# Reshaping a minibinder against ribosomal protein L22

The surface covered on bacterial 50S ribosomal protein L22 was broad and mostly hydrophobic, formed by aliphatic side chains from helices and strands and bordered by loops and exposed backbone. The binder was a three-helix protein of 66 residues.

Target sequence: MIITAKATNLGSTPRKVNLVLKSIVGMTPDQALTSLSFTPKRAAGLVAKVIKQAIANANNNFKVGQVVLKIDSAFATKGRTIKKGHQAARGRFKPIEKVASHVTINLKVQTPNKPKLSK

Starting binder: SEAERLVMFILLGVMYGLRAGMYPEKREEIRRQFERLIEQLPGTEQDRRAARENFEIALEWWRANQ

Predicted starting complex, target first:
């Protein structure tokens, strides 16, 4: 079973977004969030704490539901987004000169097998 | 980075939306926690919109796949 998450009209280029997406494919969402939140020259302190708390809350609740999520595939494509559209110039459109990305993330939902027995 | 931030918002939406689907009696509490979270995190309105859209996608997906 697959959930497809999407976002459009993003201000980051497909190249930059694809680099991020490639680094998290195969991870669980909580692993991905932890990895992404760990990269900060400026996301010190408060933001990292809020993200860690959010991950902990989600993990506890997902365990109860016995649902395992895994990022199965993810990619960004160049969008044809007209940012704010046009200038004040009236009638002169610049339809696709803007950098935009469409992001697609496919998450696999599976019933967890039994807990691994490591000794 | 802005790309990393966006991906985080999307994933948070999915995670919380699935939970809201799995636990209907706690849905309002979960939604409140989610909204508070995405307002606290630094981001743009596009990021928050993406998170909310994916919250609803995941919630409805869970309900449809029971």
């Amino acid at each position: 079973m697959i959930i497809t998450a999407k976002a459009t009209n993003l201000g980051s280029t497909p190249r930059k977004v694809n680099l991020v997406l490639k680094s998290i494919v195969g991870m669980t969402p909580d692993q991905a969030l932890t990895s992404l939140s760990f990269t900060p020259k400026r996301a010190a302190g408060l933001v990292a704490k809020v993200i860690k708390q959010a991950i902990a809350n989600a993990n506890n609740n997902f365990k109860v539901g016995q649902v395992v999520l895994k990022i199965d595939s993810a990619f960004a494509t160049k969008g044809r987004t007209i940012k704010k559209g046009h200038q004040a110039a009236r009638g002169r459109f610049k339809p696709i000169e803007k950098v935009a990305s469409h992001v697609t993330i496919n998450l696999k939902v599976q019933t967890p097998n039994k807990p691994k027995l490591s000794k | 980075s802005e790309a990393e931030r966006l991906v985080m918002f999307i994933l948070l939406g999915v995670m919380y939306g699935l939970r809201a689907g799995m636990y209907p009696e706690k849905r309002e509490e979960i939604r409140r926690q989610f909204e508070r979270l995405i307002e606290q995190l630094p981001g743009t309105e596009q990021d928050r919109r993406a998170a909310r859209e994916n919250f609803e996608i995941a919630l409805e997906w869970w309900r449809a796949n029971q």

All structures were computed, and every verdict on binding came from a prediction of the interface, not a measurement. Each trial made two substitutions in the template, the best design up to that point.

## 1. M8I and W61L

Binder M8, in helix 1, lay against target L33, L36, S37 and I51. In helix 3, W61 covered target M1, I2, I3 and V109 and hydrogen-bonded to the I2 backbone. The pair was predicted to diminish binding and was dropped. I8 kept most of methionine's contacts, but L61 reached only target I3, so losing the broad indole and its hydrogen bond was the likelier cause.

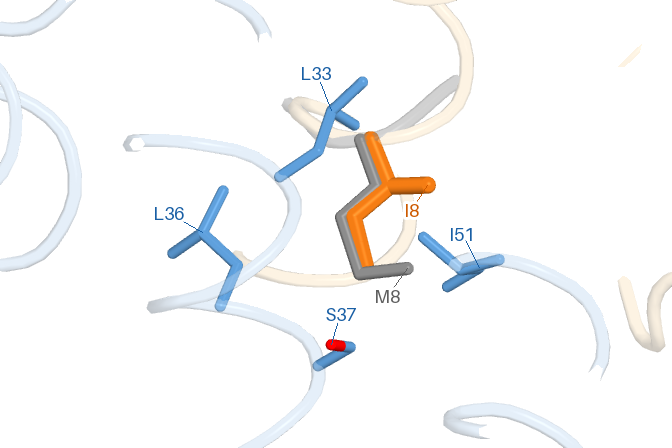
M8I, with the old side chain in gray, the new in orange, and target L33, L36, S37 and I51 in blue. Here and below, any dashes link polar atoms that lie close in one sampled model; the description keeps to bonds found in a majority of the models.

## 2. M15Y and Y23S

M15 of helix 1 sat among target P29, L33, A58 and F62, while loop residue Y23 touched target V64 and hydrogen-bonded to the G65 backbone. These substitutions were computed to be strongly unfavorable, and the template stood. The variant could not be placed reliably, leaving no contacts to explain the result.

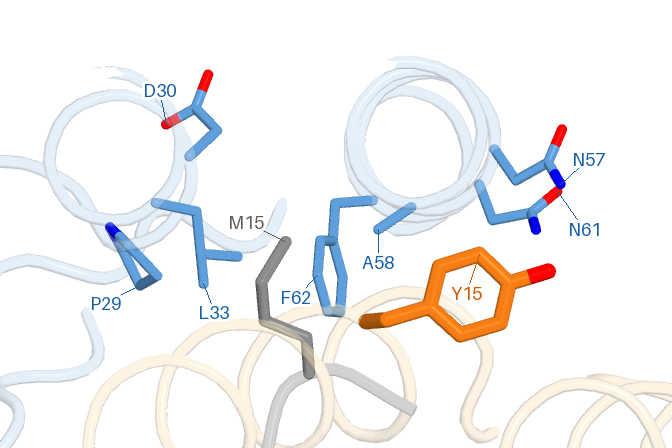
M15Y, superposed on the template's pose, near target P29, L33, A58 and F62.

## 3. R19T and N54Y

R19 in helix 1 hydrogen-bonded to target N61; N54 in helix 3 rested on target A5 and bonded to the K6 backbone. Predicted binding diminished sharply, and neither substitution was kept. No trustworthy pose emerged, although a bulky tyrosine would plausibly struggle to reproduce asparagine's close approach to the strand.

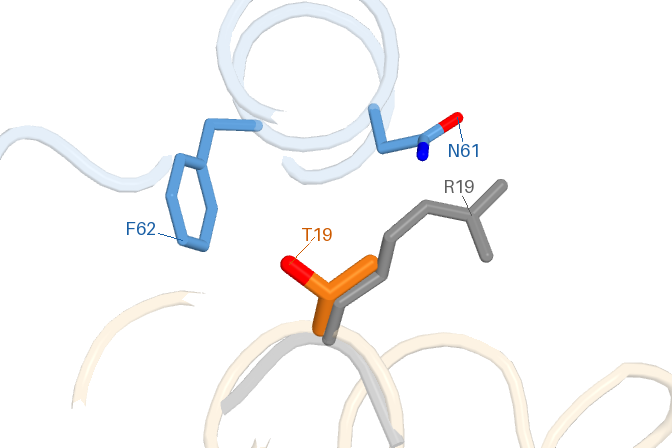
R19T, overlaid on the template's pose, beside target N61 and F62.

## 4. Q46D and I57M

Both positions lay in helix 3, where Q46 hydrogen-bonded to the backbone of target N9 and I57 only grazed target I3 and T4. The combination was computed to be favorable and became the template. D46 gave up the hydrogen bond, but M57 settled onto target I3 and A5, and binder A3 gained a backbone hydrogen bond to target S12. Methionine's longer reach toward the strand may have outweighed the lost bond.

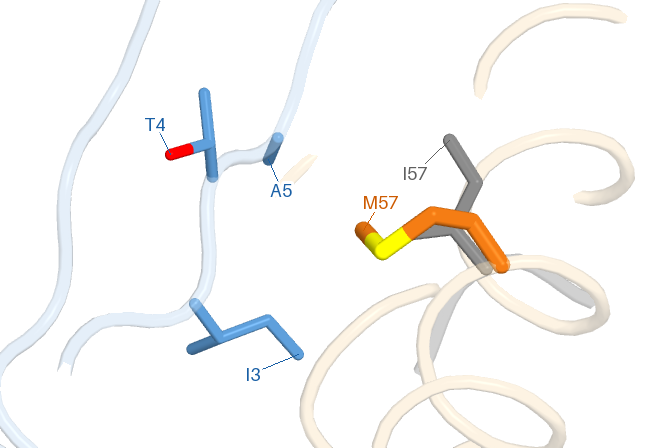
I57M beside target I3, T4 and A5.

## 5. R19A and N65L

Binder R19 now contacted target N61 and F62, bonding to the latter's backbone, and N65 in helix 3 brushed target M1. Predicted binding was essentially unchanged, so the template stayed. A19 scarcely reached target F62, while L65 leaned on M1. Either arginine contributed little or the leucine offset its loss.

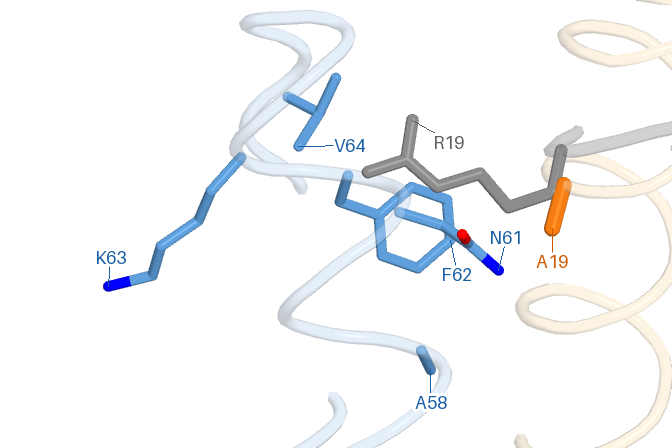
R19A near target A58, N61, F62 and V64.

## 6. E4Y and R19N

E4, early in helix 1, lay against target V20, L36 and T39, and R19 still met target N61 and F62. Together the substitutions were predicted to boost binding, and both were carried forward. Y4 touched the same patch only lightly, N19 stayed against target N61, and binder Y23 gained a hydrogen bond to that residue's backbone. Removing a charge from a largely nonpolar patch may have helped.

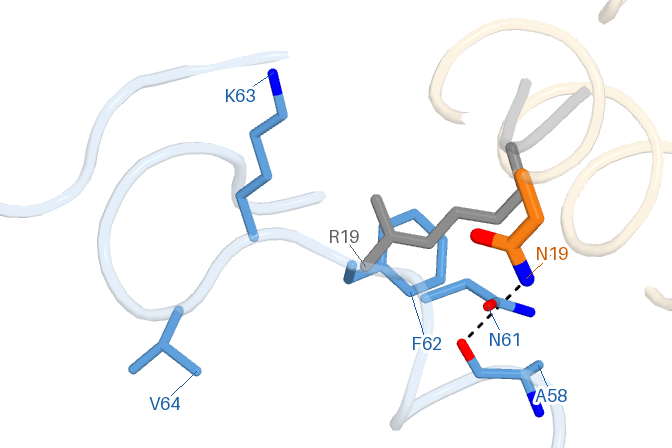
R19N with target A58, N61, F62 and V64.

## 7. Y4E and D46I

Binder Y4 skimmed target V20, L36 and T39, as D46 did target N9 and L10. The pair was computed to be unfavorable and was set aside. E4 regained its closer contacts, I46 found no steady partner, and binder V7 lost target L21. This fitted a cost for glutamate on that patch, though isoleucine could have shared the blame.

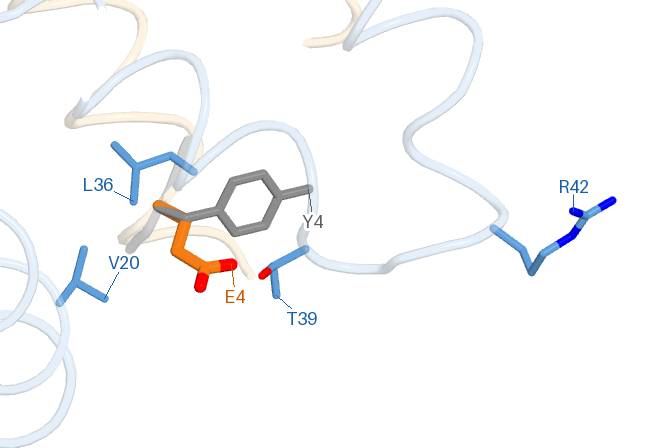
Y4E facing target V20, L36, T39 and R42.

## 8. S1Q and N54I

Both binder residues hydrogen-bonded to target backbone, the N-terminal S1 at G11 and N54 at K6. Replacing them was predicted to diminish binding greatly, and the template was retained. Q1 made no stable contact, and I54 still touched target A5 but had no polar group to offer. Either lost hydrogen bond could have mattered.

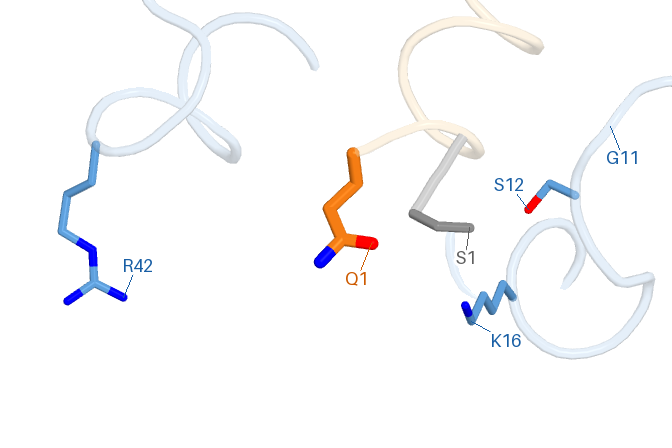
S1Q near target G11, S12, K16 and R42.

## 9. E2G and D46G

E2, in the binder's N-terminal loop, just reached target S12, and D46 was similarly marginal at target N9 and L10. The computed effect was neutral, and the glycines were not adopted. G2 still brushed target S12, while G46 had no consistent contact, suggesting that neither carboxylate was essential.

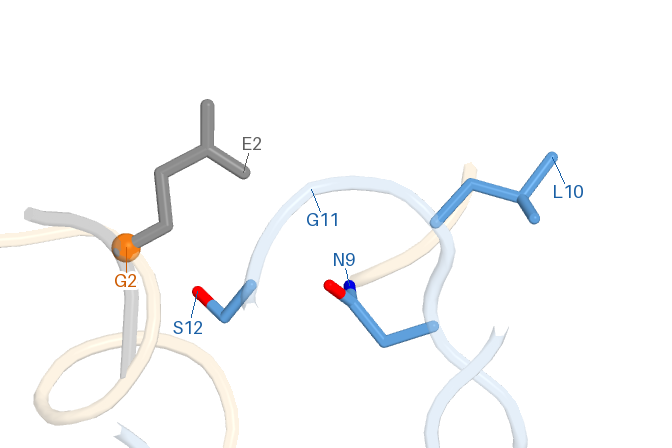
E2G alongside target N9, L10, G11 and S12.

## 10. Y16S and D47G

Y16 of helix 1 rested on target A54 and hydrogen-bonded to its backbone; D47 of helix 3 grazed target N9. Predicted binding hardly moved, leaving the template in place. Neither new residue held a steady contact, so this particular hydrogen bond appeared dispensable.

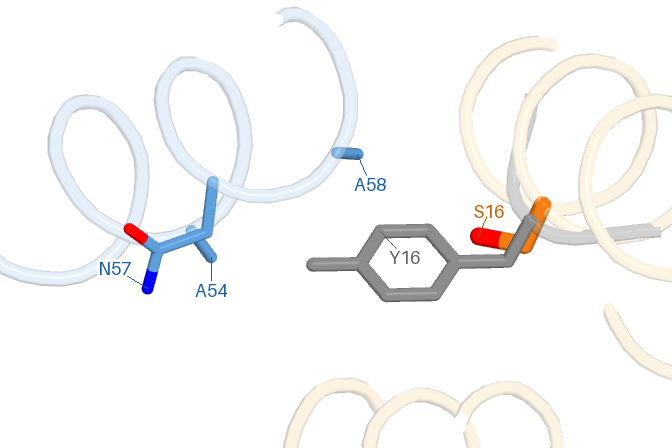
Y16S opposite target A54, N57 and A58.

## 11. M8G and N65D

Binder M8 filled the space between target L33, L36, V47 and I51, and N65 lay against target M1. The variant was computed to be unfavorable and was discarded. G8 made only faint contact, D65 had no steady partner, and binder L18 lost target F62. Glycine probably left a hydrophobic gap and may also have loosened the helix.

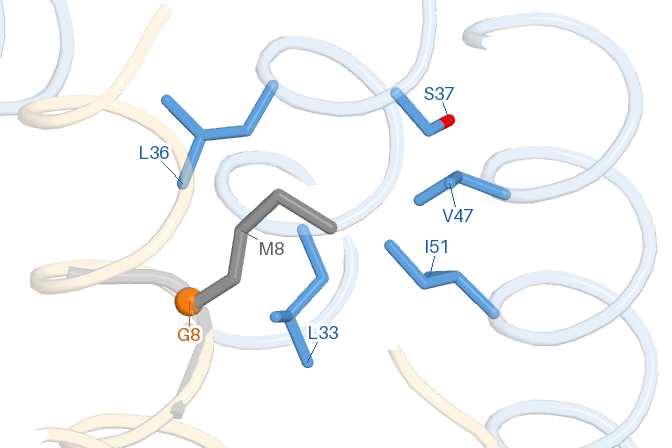
M8G among target L33, L36, V47 and I51.

## 12. S1I and L12I

Binder S1 bonded to the backbone of target G11, while L12 in helix 1 touched target L33 and I51. Binding was predicted to diminish markedly, so the template held. I12 kept both neighbors, whereas I1 lost its hold on the target. As in trial 8, suspicion fell on removing the serine, though a β-branched residue within helix 1 could also have been costly.

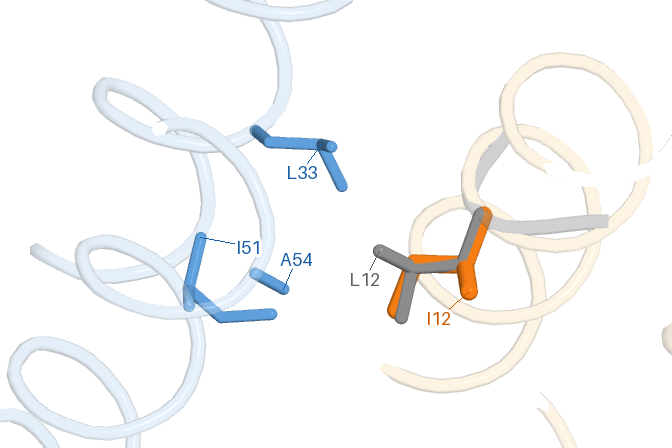
L12I against target L33, I51 and A54.

## 13. I30M and N54D

I30 in helix 2 lightly touched target N61, and N54 held target A5 and the K6 backbone. The prediction showed no appreciable change, and neither substitution was taken up. M30 reached target F62, while D54 preserved both the packing and the hydrogen bond. A short polar side chain therefore seemed to suit position 54.

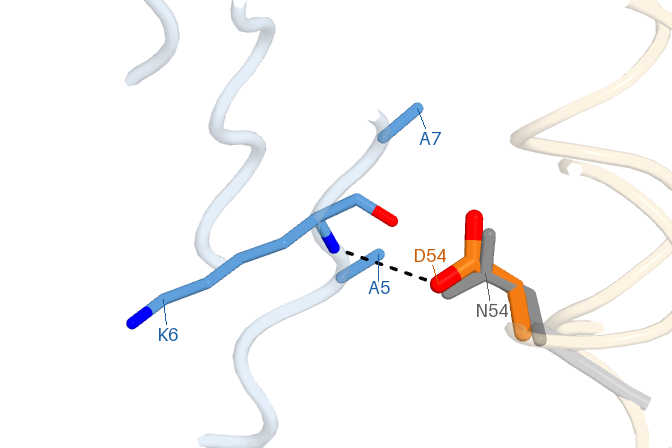
N54D beside target A5, K6 and A7.

## 14. L11M and D46T

L11 of helix 1 contacted target L33 and I71, and D46 skirted target N9 and L10. This pair was computed to be unfavorable and went no further. M11 added target P29 and I105 to its neighbors, while T46 remained peripheral. The contacts did not explain the decline.

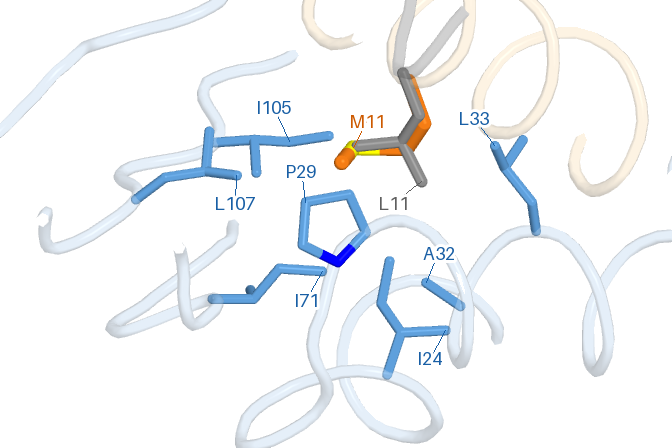
L11M among target P29, L33, I71 and I105.

## 15. E2D and N19Y

Binder E2 grazed target S12, and N19 rested on target N61. The substitutions were predicted to boost binding, giving a new template. D2 made only glancing contacts, but Y19 spread across target I55, A58, N59 and V64. Helix 1 contacts also shifted, with M8 trading target I51 for A44 and A48. The aromatic ring's wider coverage was the likelier source of the gain.

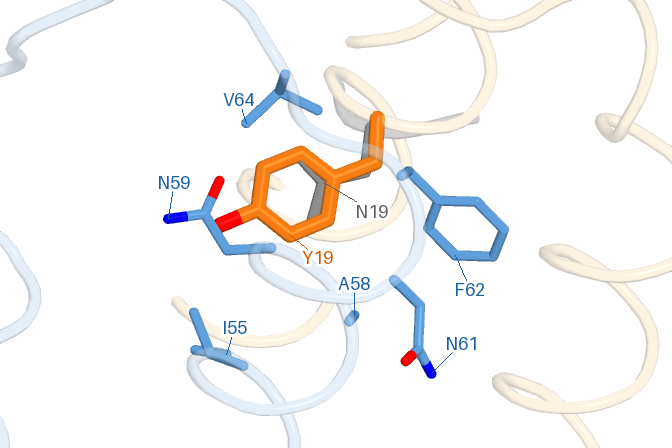
N19Y with target I55, A58, N59, N61 and V64.

## 16. A3L and Y16H

In helix 1, A3 touched target V17, while Y16 now covered target A54, I55 and A58 and retained its backbone hydrogen bond. The result was computed to be strongly unfavorable, and the template was kept. L3 additionally reached target V20, H16 lost the bond and target A58, and binder M22 lost target V64. Since serine had been tolerated at position 16, crowding by leucine was plausible, although Y16 may have mattered more once Y19 was present.

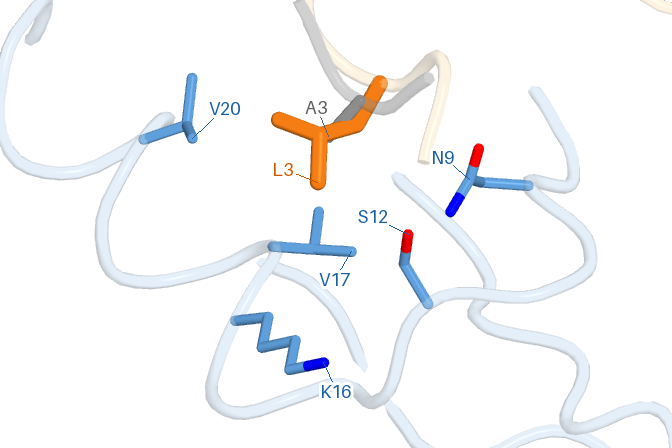
A3L near target S12, K16, V17 and V20.

## The best design and what the target wanted

The best design came from trial 15. It carried E2D, E4Y, R19Y, Q46D and I57M and was predicted to bind far better than the starting binder, with a confidently modelled interface.

Final binder: SDAYRLVMFILLGVMYGLYAGMYPEKREEIRRQFERLIEQLPGTEDDRRAARENFEMALEWWRANQ

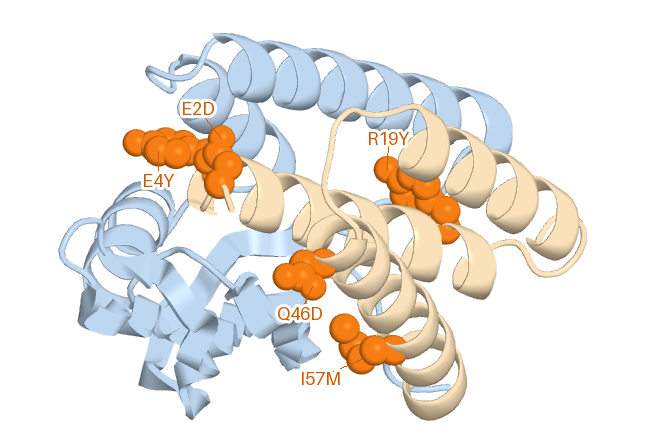
The final complex, with the target pale blue, the binder pale orange and side chains that differ from the start as orange spheres.

The predictions favored a hydrophobic face on binder helix 1, with V7, M8, L11, L12 and M15 against the target helices around L33, L36, I51 and I55, and I10 and L18 reaching the strands. Tyrosine was preferred at binder position 19, and apparently over glutamate at position 4. On helix 3, they favored a long nonpolar M57 and an aromatic W61 over the target's N-terminal strand. Small hydrogen-bonding residues seemed to suit binder positions 1 and 54, while positions 2, 46 and 47 tolerated glycine.

Because substitutions came in pairs, these assignments remained inferences. With that caveat, the predictions argued against shrinking binder M8 or W61, placing bulky residues at positions 1, 3 or 54, and replacing M15 and Y23 together. Even conservative substitutions at binder L11 and L12 appeared only in unfavorable variants, as did β-branched residues at position 46.